# Side-chain changes in a minibinder against an Actinomycetes Nudix hydrolase domain

The target, a Nudix hydrolase domain-containing protein from Actinomycetes, presents a chemically mixed site. Nonpolar side chains lie among charged groups and exposed backbone, spread over helices, strands and loops. A binder has to cover the nonpolar surface while compensating the polar groups from which it displaces water.

Target sequence: MSRIRNIAVGLPVREGHVLALRGSDPARGIEFYRAIGGGIEFGETAEEALRREFREELGCDLDSVELLTVTQNIFTYDARPGHEIAHVFLVSSAYLDAVPLGATLAILDEGSPVEWVPIDALRGGERPLFPEGLVELL

Starting design, an 83-residue minibinder: LSEYLRNPNVKEAIFSALNDLLVAVQHGDTDAAEARLRELLRGEPNAERLFDEAMEAIRANAGDVERVIQLLERFFRRVFYEQ

The two are predicted to dock like this:
């Protein structure tokens, strides 16, 4: 049974940088960035899911949360179809703002690096930001 | 897992402290971050032992951020998911 997932993603922005997860798609041989967030669970609002995901993934609270847009992401990854309704938030966190711009964090239960990425570098297209179109909101 | 480590707020505090340690390793001054983690793990001898092992490996690999991330992920997994 195909499912349309509702996800909430947060874009922490500071000094021309956005915080994003660094990933790779071995099937396509590319490296990319992905906005931080996850699935909205039954009984949660999108904002509640977003705050839960940042606590679960980075161990931090969000100080401000602003809904930017709701968009659709219809794609194929690793030869599997995906369909997401993405609730996209601009966020801030005093904890994340204190992290030096050149430092790497991690989503430790995945082993995935997280880093502040220059927004201009994302517009240049060397490593795309997913979901597609999010860089246009920055 | 002890009742203390089963508390989700404790797990999240340890997760955040491990990221603070990761940042500290990158700047070459780990004393405060290490002390914070030892305080959070106080009274948990298995977790304290695993942290000692992790810190030895981290010190030997401090210039390799990707390796340090792997070592911290391994520590977290061994404390919370492997017994």
């Amino acid at each position: 049974m195909s499912r349309i997932r509702n996800i909430a993603v947060g874009l922490p922005v500071r000094e021309g940088h956005v915080l994003a997860l660094r990933g790779s798609d071995p099937a396509r041989g590319i490296e990319f960035y992905r906005a931080i967030g996850g699935g909205i669970e039954f009984g949660e609002t999108a904002e509640e899911a977003l705050r839960r995901e940042f606590r679960e993934e980075l161990g931090c609270d969000l100080d401000s949360v602003e809904l930017l847009t709701v968009t659709q992401n219809i794609f194929t990854y690793d030869a599997r179809p995906g369909h997401e309704i993405a609730h996209v938030f601009l966020v801030s966190s005093a904890y994340l703002d204190a992290v030096p711009l050149g430092a790497t964090l991690a989503i430790l239960d995945e082993g995935s690096p997280v880093e502040w990425v220059p927004i201009d570098a994302l517009r240049g297209g060397e490593r795309p930001l997913f979901p597609e179109g999010l860089v246009e909101l920055l | 897992l002890s009742e203390y480590l089963r508390n989700p707020n404790v797990k999240e505090a340890i997760f955040s402290a491990l990221n603070d340690l990761l940042v500290a390793v990158q700047h070459g001054d780990t004393d405060a971050a290490e002390a914070r983690l030892r305080e959070l793990l106080r009274g948990e001898p298995n977790a304290e032992r695993l942290f000692d092992e992790a810190m030895e490996a981290i010190r030997a690999n401090a210039g390799d951020v990707e390796r340090v991330i792997q070592l911290l992920e391994r520590f977290f997994r061994r404390v919370f998911y492997e017994q």

All structures and binding effects are evaluated in silico, and none is measured. The binder meets the site with helices 1 and 4. Each trial mutates the template, meaning the best design so far, and is compared with it.

## 1. Leu22Ile/Gln26Leu

Once Leu22Ile/Gln26Leu is introduced, the binder is predicted to bind more loosely, so the template stays. On helix 1, Leu22 rests against target Thr104 and Leu105, while Gln26 hydrogen-bonds to the Thr104 backbone. A leucine side chain cannot make that bond, but the variant has no reliable pose to show which mutation matters.

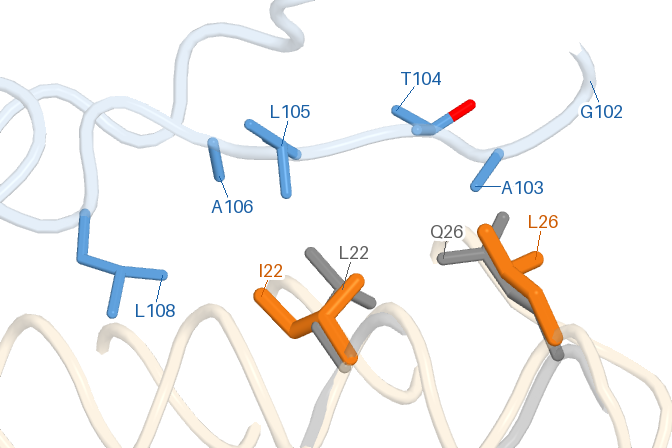
Leu22Ile/Gln26Leu is overlaid on the template's pose near target Ala103, Thr104 and Leu105, with old side chains gray, new ones orange and target residues blue. Here and below, any dashes link polar atoms that lie close in one sampled model; only those that persist from model to model count as bonds in the text.

## 2. Phe15Arg/Asp20Thr

If the binder undergoes Phe15Arg/Asp20Thr, its complex is expected to form less readily, and the pair is dropped. In the template's helix 1, Phe15 covers target Glu57, Leu58, Ile107 and Leu108, and Asp20 hydrogen-bonds to target Tyr95. The variant cannot be placed with confidence, and either mutation could be responsible.

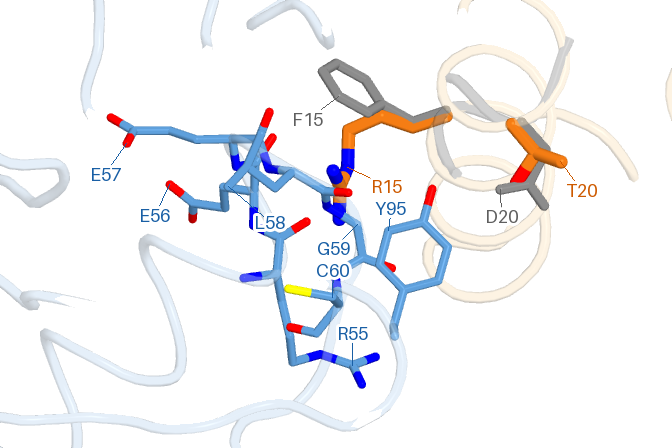
Phe15Arg/Asp20Thr is overlaid on the template's pose near target Glu57, Leu58 and Tyr95.

## 3. Ser16Glu/Asp20Leu

When introduced into this binder, Ser16Glu/Asp20Leu has essentially no predicted effect on binding, and the template is retained. Both helix 1 positions give up hydrogen bonds to target Tyr95, and position 16 leaves target Gly59. Both new side chains lie against the tyrosine, which may offset those losses.

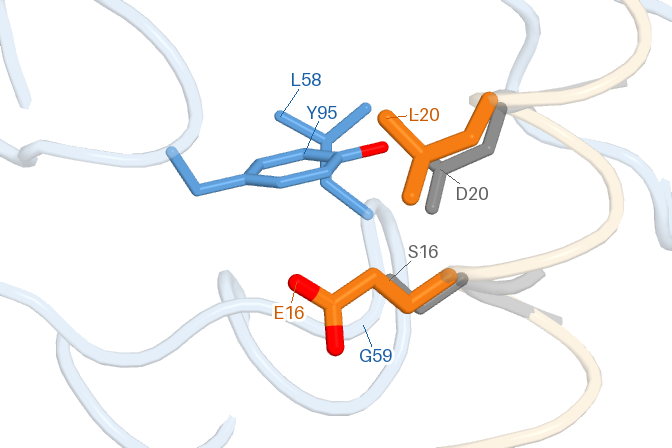
Ser16Glu/Asp20Leu is shown with target Leu58, Gly59 and Tyr95.

## 4. Gln26Thr/Glu66Met

For Gln26Thr/Glu66Met, the prediction is weaker binding, and neither mutation is kept. Threonine may be too short to reach the target Thr104 backbone as Gln26 does. On helix 4, neutral methionine cannot replace the salt bridge from Glu66 to target Arg22. With no dependable pose, both explanations remain tentative.

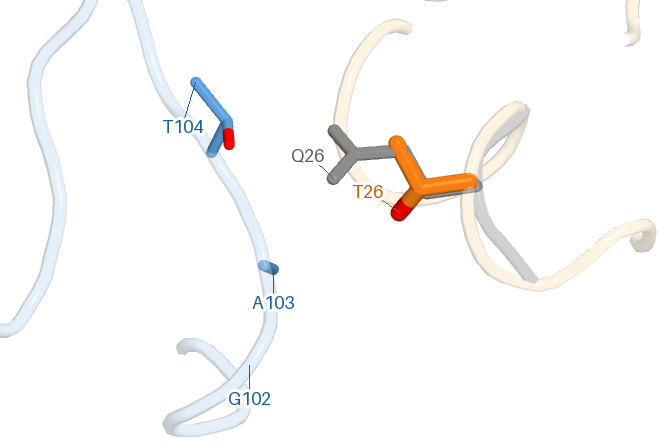
Gln26Thr is superimposed on the template's pose beside target Gly102, Ala103 and Thr104.

## 5. Asn9Glu/Phe15Arg

Computed against the template, Asn9Glu/Phe15Arg is strongly positive for binding, and this variant becomes the template. Arg15 keeps the phenylalanine's contacts with target Leu58 and Leu108, while adding a hydrogen bond to the target Glu56 backbone and a salt bridge to target Asp109. Binder Phe76 shifts from that aspartate to target Leu108.

Arginine plausibly suits this spot because its aliphatic stem covers the leucines while its charged tip reaches nearby oxygens. Position 9, earlier in helix 1, makes no persistent contact before or after. The gain still belongs to the pair, since neither mutation is tested alone and Arg15 fares worse alongside Thr20 in trial 2.

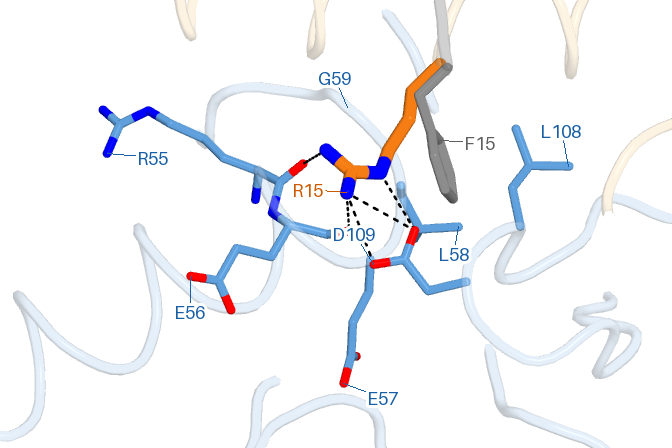
Phe15Arg is shown among target Glu56, Leu58, Leu108 and Asp109.

## 6. Asn19His/Asp20Glu

Asn19His/Asp20Glu is predicted to bind far more loosely than the template and is set aside. Asn19, on helix 1, sits against target Leu105 and hydrogen-bonds to the target Ala106 backbone, while Asp20 bonds to target Tyr95. Larger side chains may upset the spacing of these bonds, although the variant's placement is uncertain.

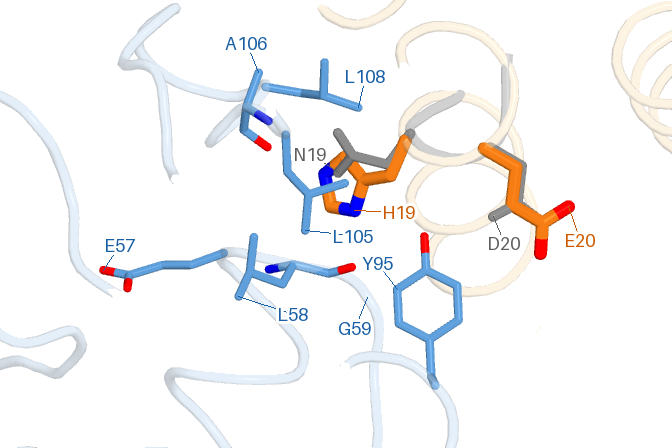
Asn19His/Asp20Glu is overlaid on the template's pose near target Tyr95, Leu105 and Ala106.

## 7. Gln26Phe/Glu66Phe

With Gln26Phe/Glu66Phe in place, modelled binding is much looser, so the template stands. Phenylalanine can supply neither the hydrogen bond to target Thr104 nor the salt bridge to target Arg22. No trustworthy pose emerges, but this result and trial 4 suggest that at least one of these polar contacts matters.

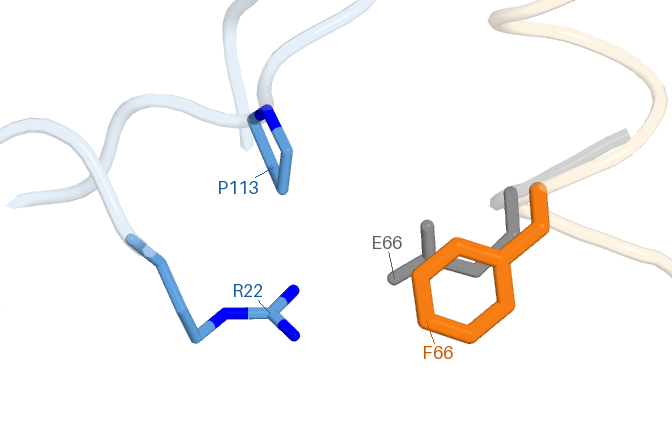
Glu66Phe is laid onto the template's pose beside target Arg22 and Pro113.

## 8. Arg15Trp/His27Phe

If the binder takes on Arg15Trp/His27Phe, the complex is expected to form less readily, and both mutations are discarded. Trp15 spreads over target Leu58, Ile107 and Leu108 and bonds to the backbone of target Glu57 instead of Glu56. The salt bridge to target Asp109 disappears, and binder Phe76 loses target Leu108. Farther along helix 1, Phe27 keeps the histidine's contact with target Pro100 and adds Ala103. The extra nonpolar coverage apparently does not repay these losses.

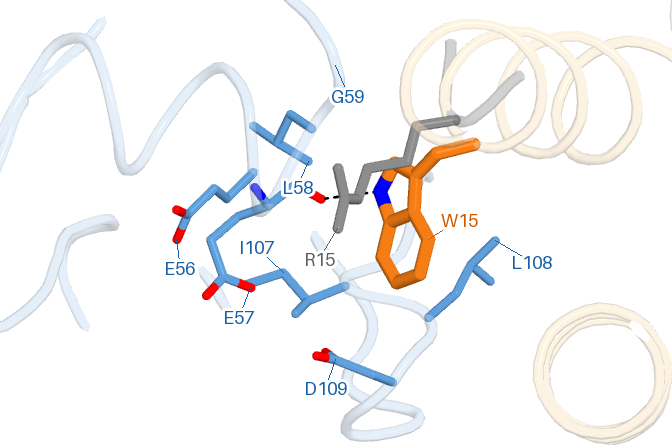
Arg15Trp is shown with target Glu57, Leu58, Ile107, Leu108 and Asp109.

## 9. Glu66Gln/Leu72His

Introducing Glu66Gln/Leu72His severely impairs predicted binding, leaving the template unchanged. Glutamine retains the size of Glu66 but lacks the charge that pairs with target Arg22. Leu72 only grazes target Leu108, so histidine might instead disturb how helix 4 sits within the binder. The modelled complex is too uncertain to distinguish these possibilities.

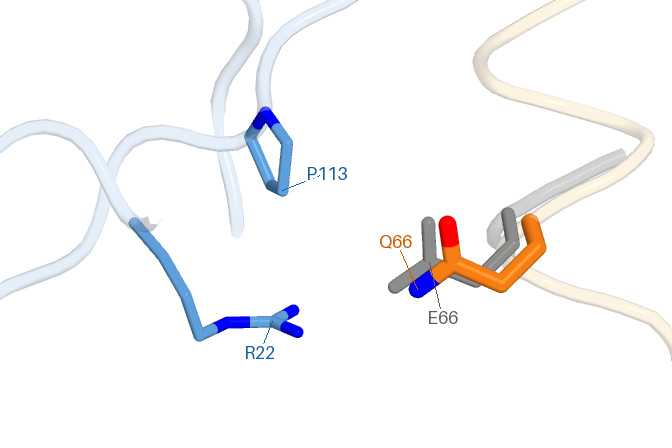
Glu66Gln is superimposed on the template's pose near target Arg22 and Pro113.

## 10. Glu12Thr/Ile69Gln

For Glu12Thr/Ile69Gln, the computed verdict is worse binding, and the pair is not adopted. Position 12 on helix 1 moves from target Arg55 to Gly59. On helix 4, Ile69 fits against target Ala106, Gly111 and Pro113, whereas Gln69 bonds to the glycine backbone but leaves the proline. The neighbouring salt bridge from binder Glu66 to target Arg22 is also lost, which may outweigh the new bond.

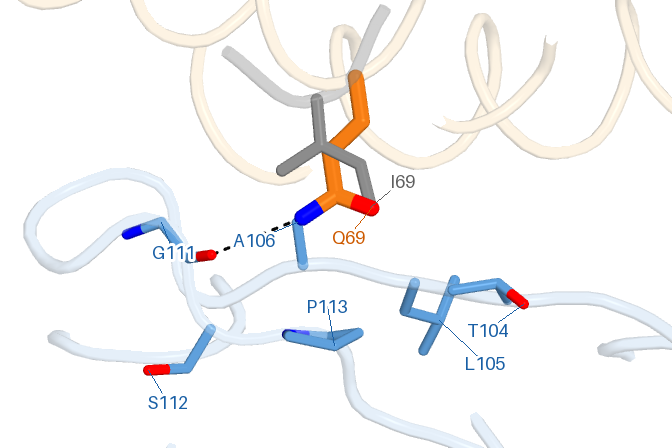
Ile69Gln is shown with target Ala106, Gly111 and Pro113.

## 11. Glu12Thr

Computed alone against the template, Glu12Thr is positive for binding and is carried forward. Thr12 again trades target Arg55 for Gly59, and binder Glu9 now forms a salt bridge with that arginine. Binder Arg15 and Leu22 gain contacts with target Glu57 and Thr104, respectively. The shorter, neutral threonine may leave room for Glu9 to engage. By comparison, the decline in trial 10 points to Ile69Gln.

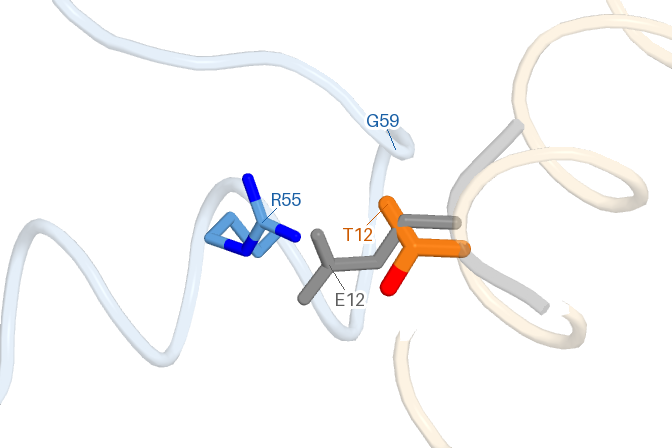
Glu12Thr is shown beside target Arg55 and Gly59.

## 12. Ser16Arg/Glu73Ser

Ser16Arg/Glu73Ser is predicted to bind more tightly than the template and replaces it. Where Ser16 touches target Gly59 and makes a backbone hydrogen bond with target Tyr95, Arg16 lies along both and bonds to the glycine backbone. On helix 4, Glu73 merely touches target Gly111, whereas Ser73 hydrogen-bonds to the backbones of target Leu108 and Gly111.

Binder Gln70 also gains a bond to the Gly111 backbone, and binder Tyr81 reaches target Asp109, although Leu22 leaves target Thr104. A small, neutral serine may let helix 4 settle against this acidic loop, but the share of each mutation is unresolved.

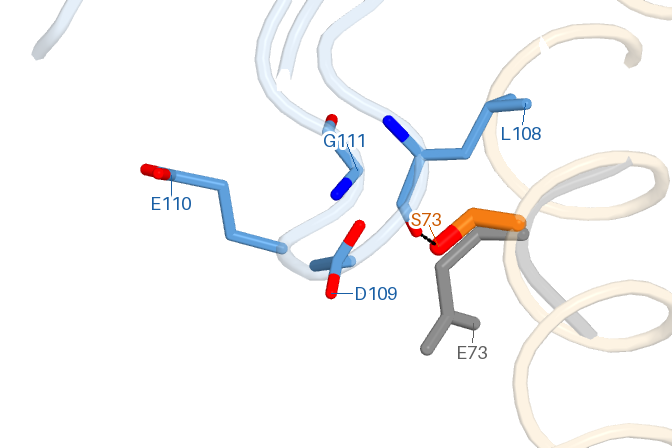
Glu73Ser is shown with target Leu108, Asp109, Glu110 and Gly111.

## 13. Asn19Asp/Tyr81Gly

Once it carries Asn19Asp/Tyr81Gly, the binder is expected to bind far more loosely, and the variant is rejected. Aspartate lacks the hydrogen-bond donor of asparagine, which probably explains why position 19 loses its bond to the target Ala106 backbone and only skims the surface. Gly81 removes the tyrosine's packing and hydrogen bond with target Asp109, and Gln70 loses its bond to target Gly111. Either mutation could account for the decline.

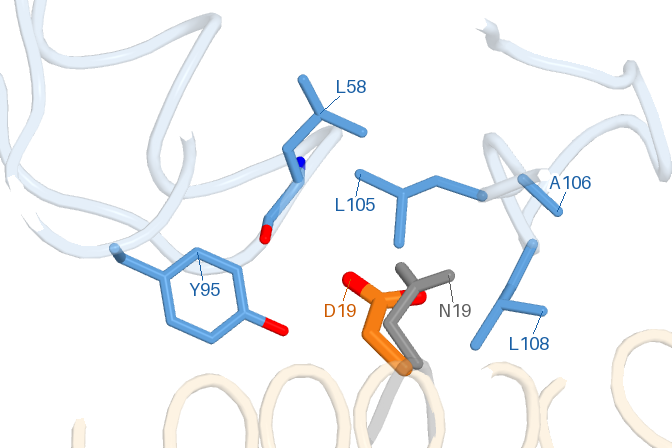
Asn19Asp is shown among target Leu58, Tyr95, Leu105, Ala106 and Leu108.

## 14. Asn19Val/Glu66Val

If the binder undergoes Asn19Val/Glu66Val, its complex is predicted to form much less readily, so the template remains. Valine can reproduce neither the bond to the target Ala106 backbone nor the salt bridge to target Arg22, and its branched shape is generally less suited to helices. No reliable pose is available to test this reasoning.

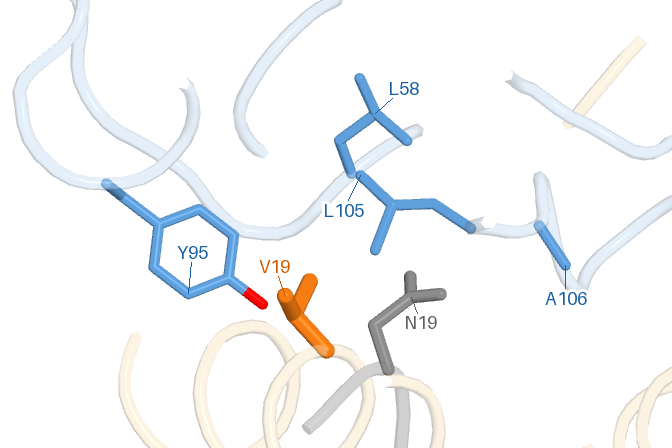
Asn19Val is overlaid on the template's pose near target Leu105 and Ala106.

## 15. Arg16Leu

When introduced into this binder, Arg16Leu greatly impairs modelled binding and is not kept. Leu16 has no lasting contact to replace those of arginine with target Gly59 and Tyr95. The binder shifts, separating Glu9 from target Arg55 and Leu22 from target Ala106, and breaking the hydrogen bond between Asp20 and target Tyr95. Since serine, glutamate and arginine all engage the target from here, a polar side chain may help to position helix 1.

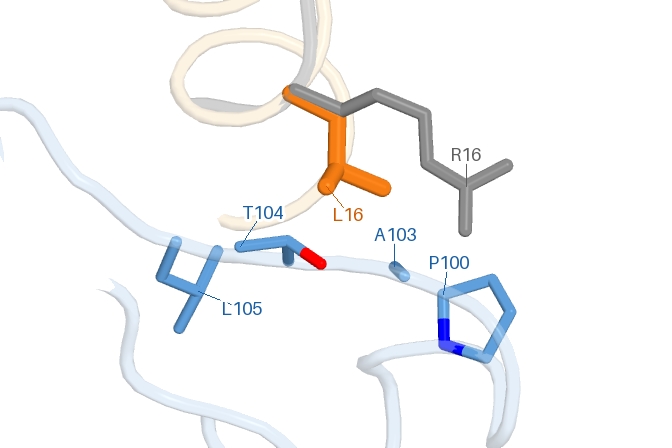
Arg16Leu is shown with the old binder laid onto the new pose, alongside target Pro100, Ala103, Thr104 and Leu105.

## 16. Glu9Asp/Ser73Tyr

For Glu9Asp/Ser73Tyr, the prediction is poorer binding, and the template is kept. Asp9 preserves the salt bridge to target Arg55. Tyr73 lies across target Asp109, Glu110 and Gly111 without the serine's backbone hydrogen bonds, and binder Tyr81 loses its hold on Asp109. The bulky ring may keep helix 4 from seating closely.

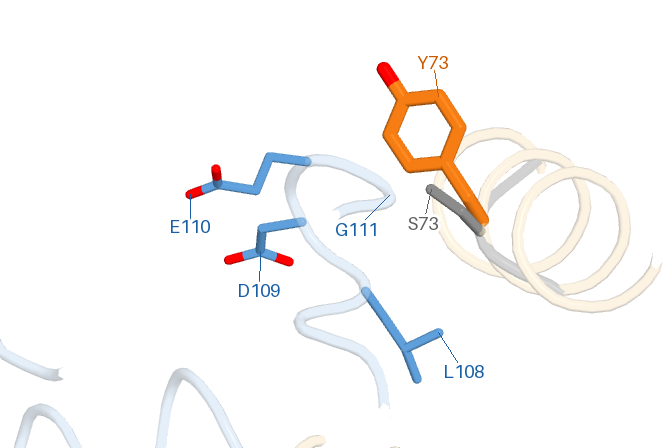
Ser73Tyr is shown against target Leu108, Asp109, Glu110 and Gly111.

## 17. Arg16Tyr/Leu22Tyr

Computed against the template, Arg16Tyr/Leu22Tyr is strongly negative for binding and is dropped. Tyr16 may be unable to mimic the arginine's bond to the target Gly59 backbone, and Tyr22 may be too large for the leucine's place against target Leu105 and Ala106. The variant's own contacts cannot be assigned with confidence.

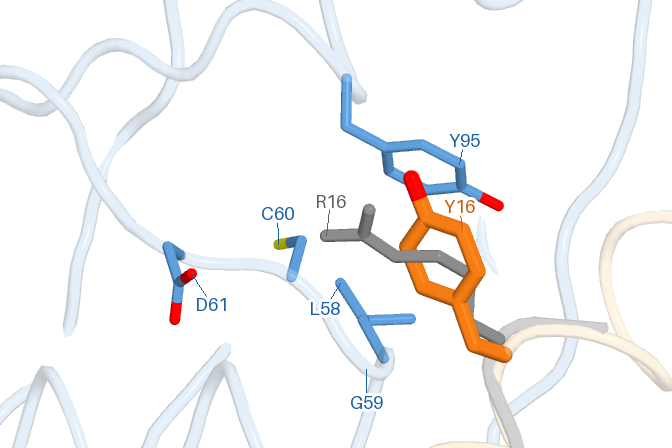
Arg16Tyr is laid onto the template's pose near target Gly59, Asp61 and Tyr95.

## 18. Glu9Asp

Glu9Asp is predicted to be about indistinguishable from the template in binding and is not adopted. Asp9 makes no stable salt bridge to target Arg55 here, unlike in trial 16, and binder Tyr81 no longer rests against target Asp109. The unchanged outcome suggests that this salt bridge contributes little.

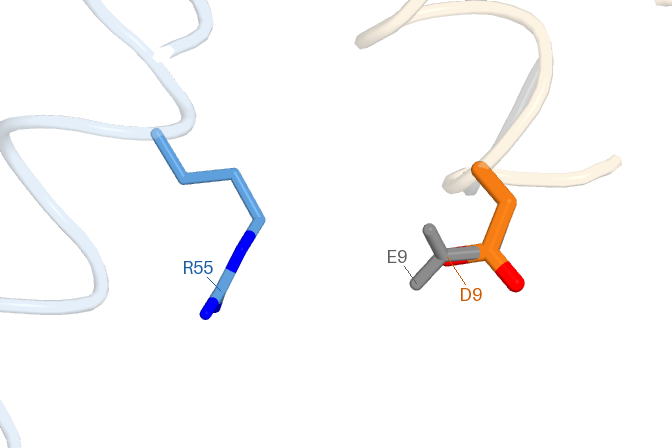
Glu9Asp is shown beside target Arg55.

## The final design and what the predictions favor

The best design is that of trial 12, which carries Asn9Glu/Glu12Thr/Phe15Arg/Ser16Arg/Glu73Ser. Its predicted binding is far better than that of the start, and its interface is modelled with confidence.

Final sequence: LSEYLRNPEVKTAIRRALNDLLVAVQHGDTDAAEARLRELLRGEPNAERLFDEAMEAIRANAGDVERVIQLLSRFFRRVFYEQ

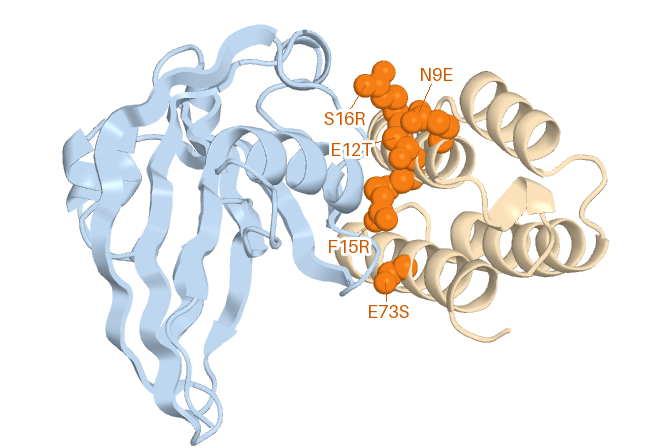
The final complex shows the target in pale blue and the binder in pale orange, with side chains that differ from the start as orange spheres.

The predictions favor a binder that combines nonpolar packing with hydrogen bonds to the target's exposed backbone. On helix 1, single mutations support threonine over glutamate at position 12 and arginine over leucine at 16, both beside target Gly59, while position 9 accepts either acidic residue. Paired mutations, which are less decisive, favor a long cationic side chain at 15 that reaches target Glu56 and Asp109. They also favor amides at 19 and 26 for the backbones of target Ala106 and Thr104, and leucine at 22 against target Leu105.

On helix 4, where all the evidence comes from pairs, the preferred residues are an acid at 66 facing target Arg22, an aliphatic side chain at 69 against target Pro113, a small hydroxyl-bearing one at 73 beside target Leu108 and Gly111, and possibly tyrosine at 81 for target Asp109. The predictions argue against bulky aromatics at 22 and 73, against neutralizing position 66, and against exchanging the backbone-binding side chains at 16, 19 and 26 for nonpolar ones.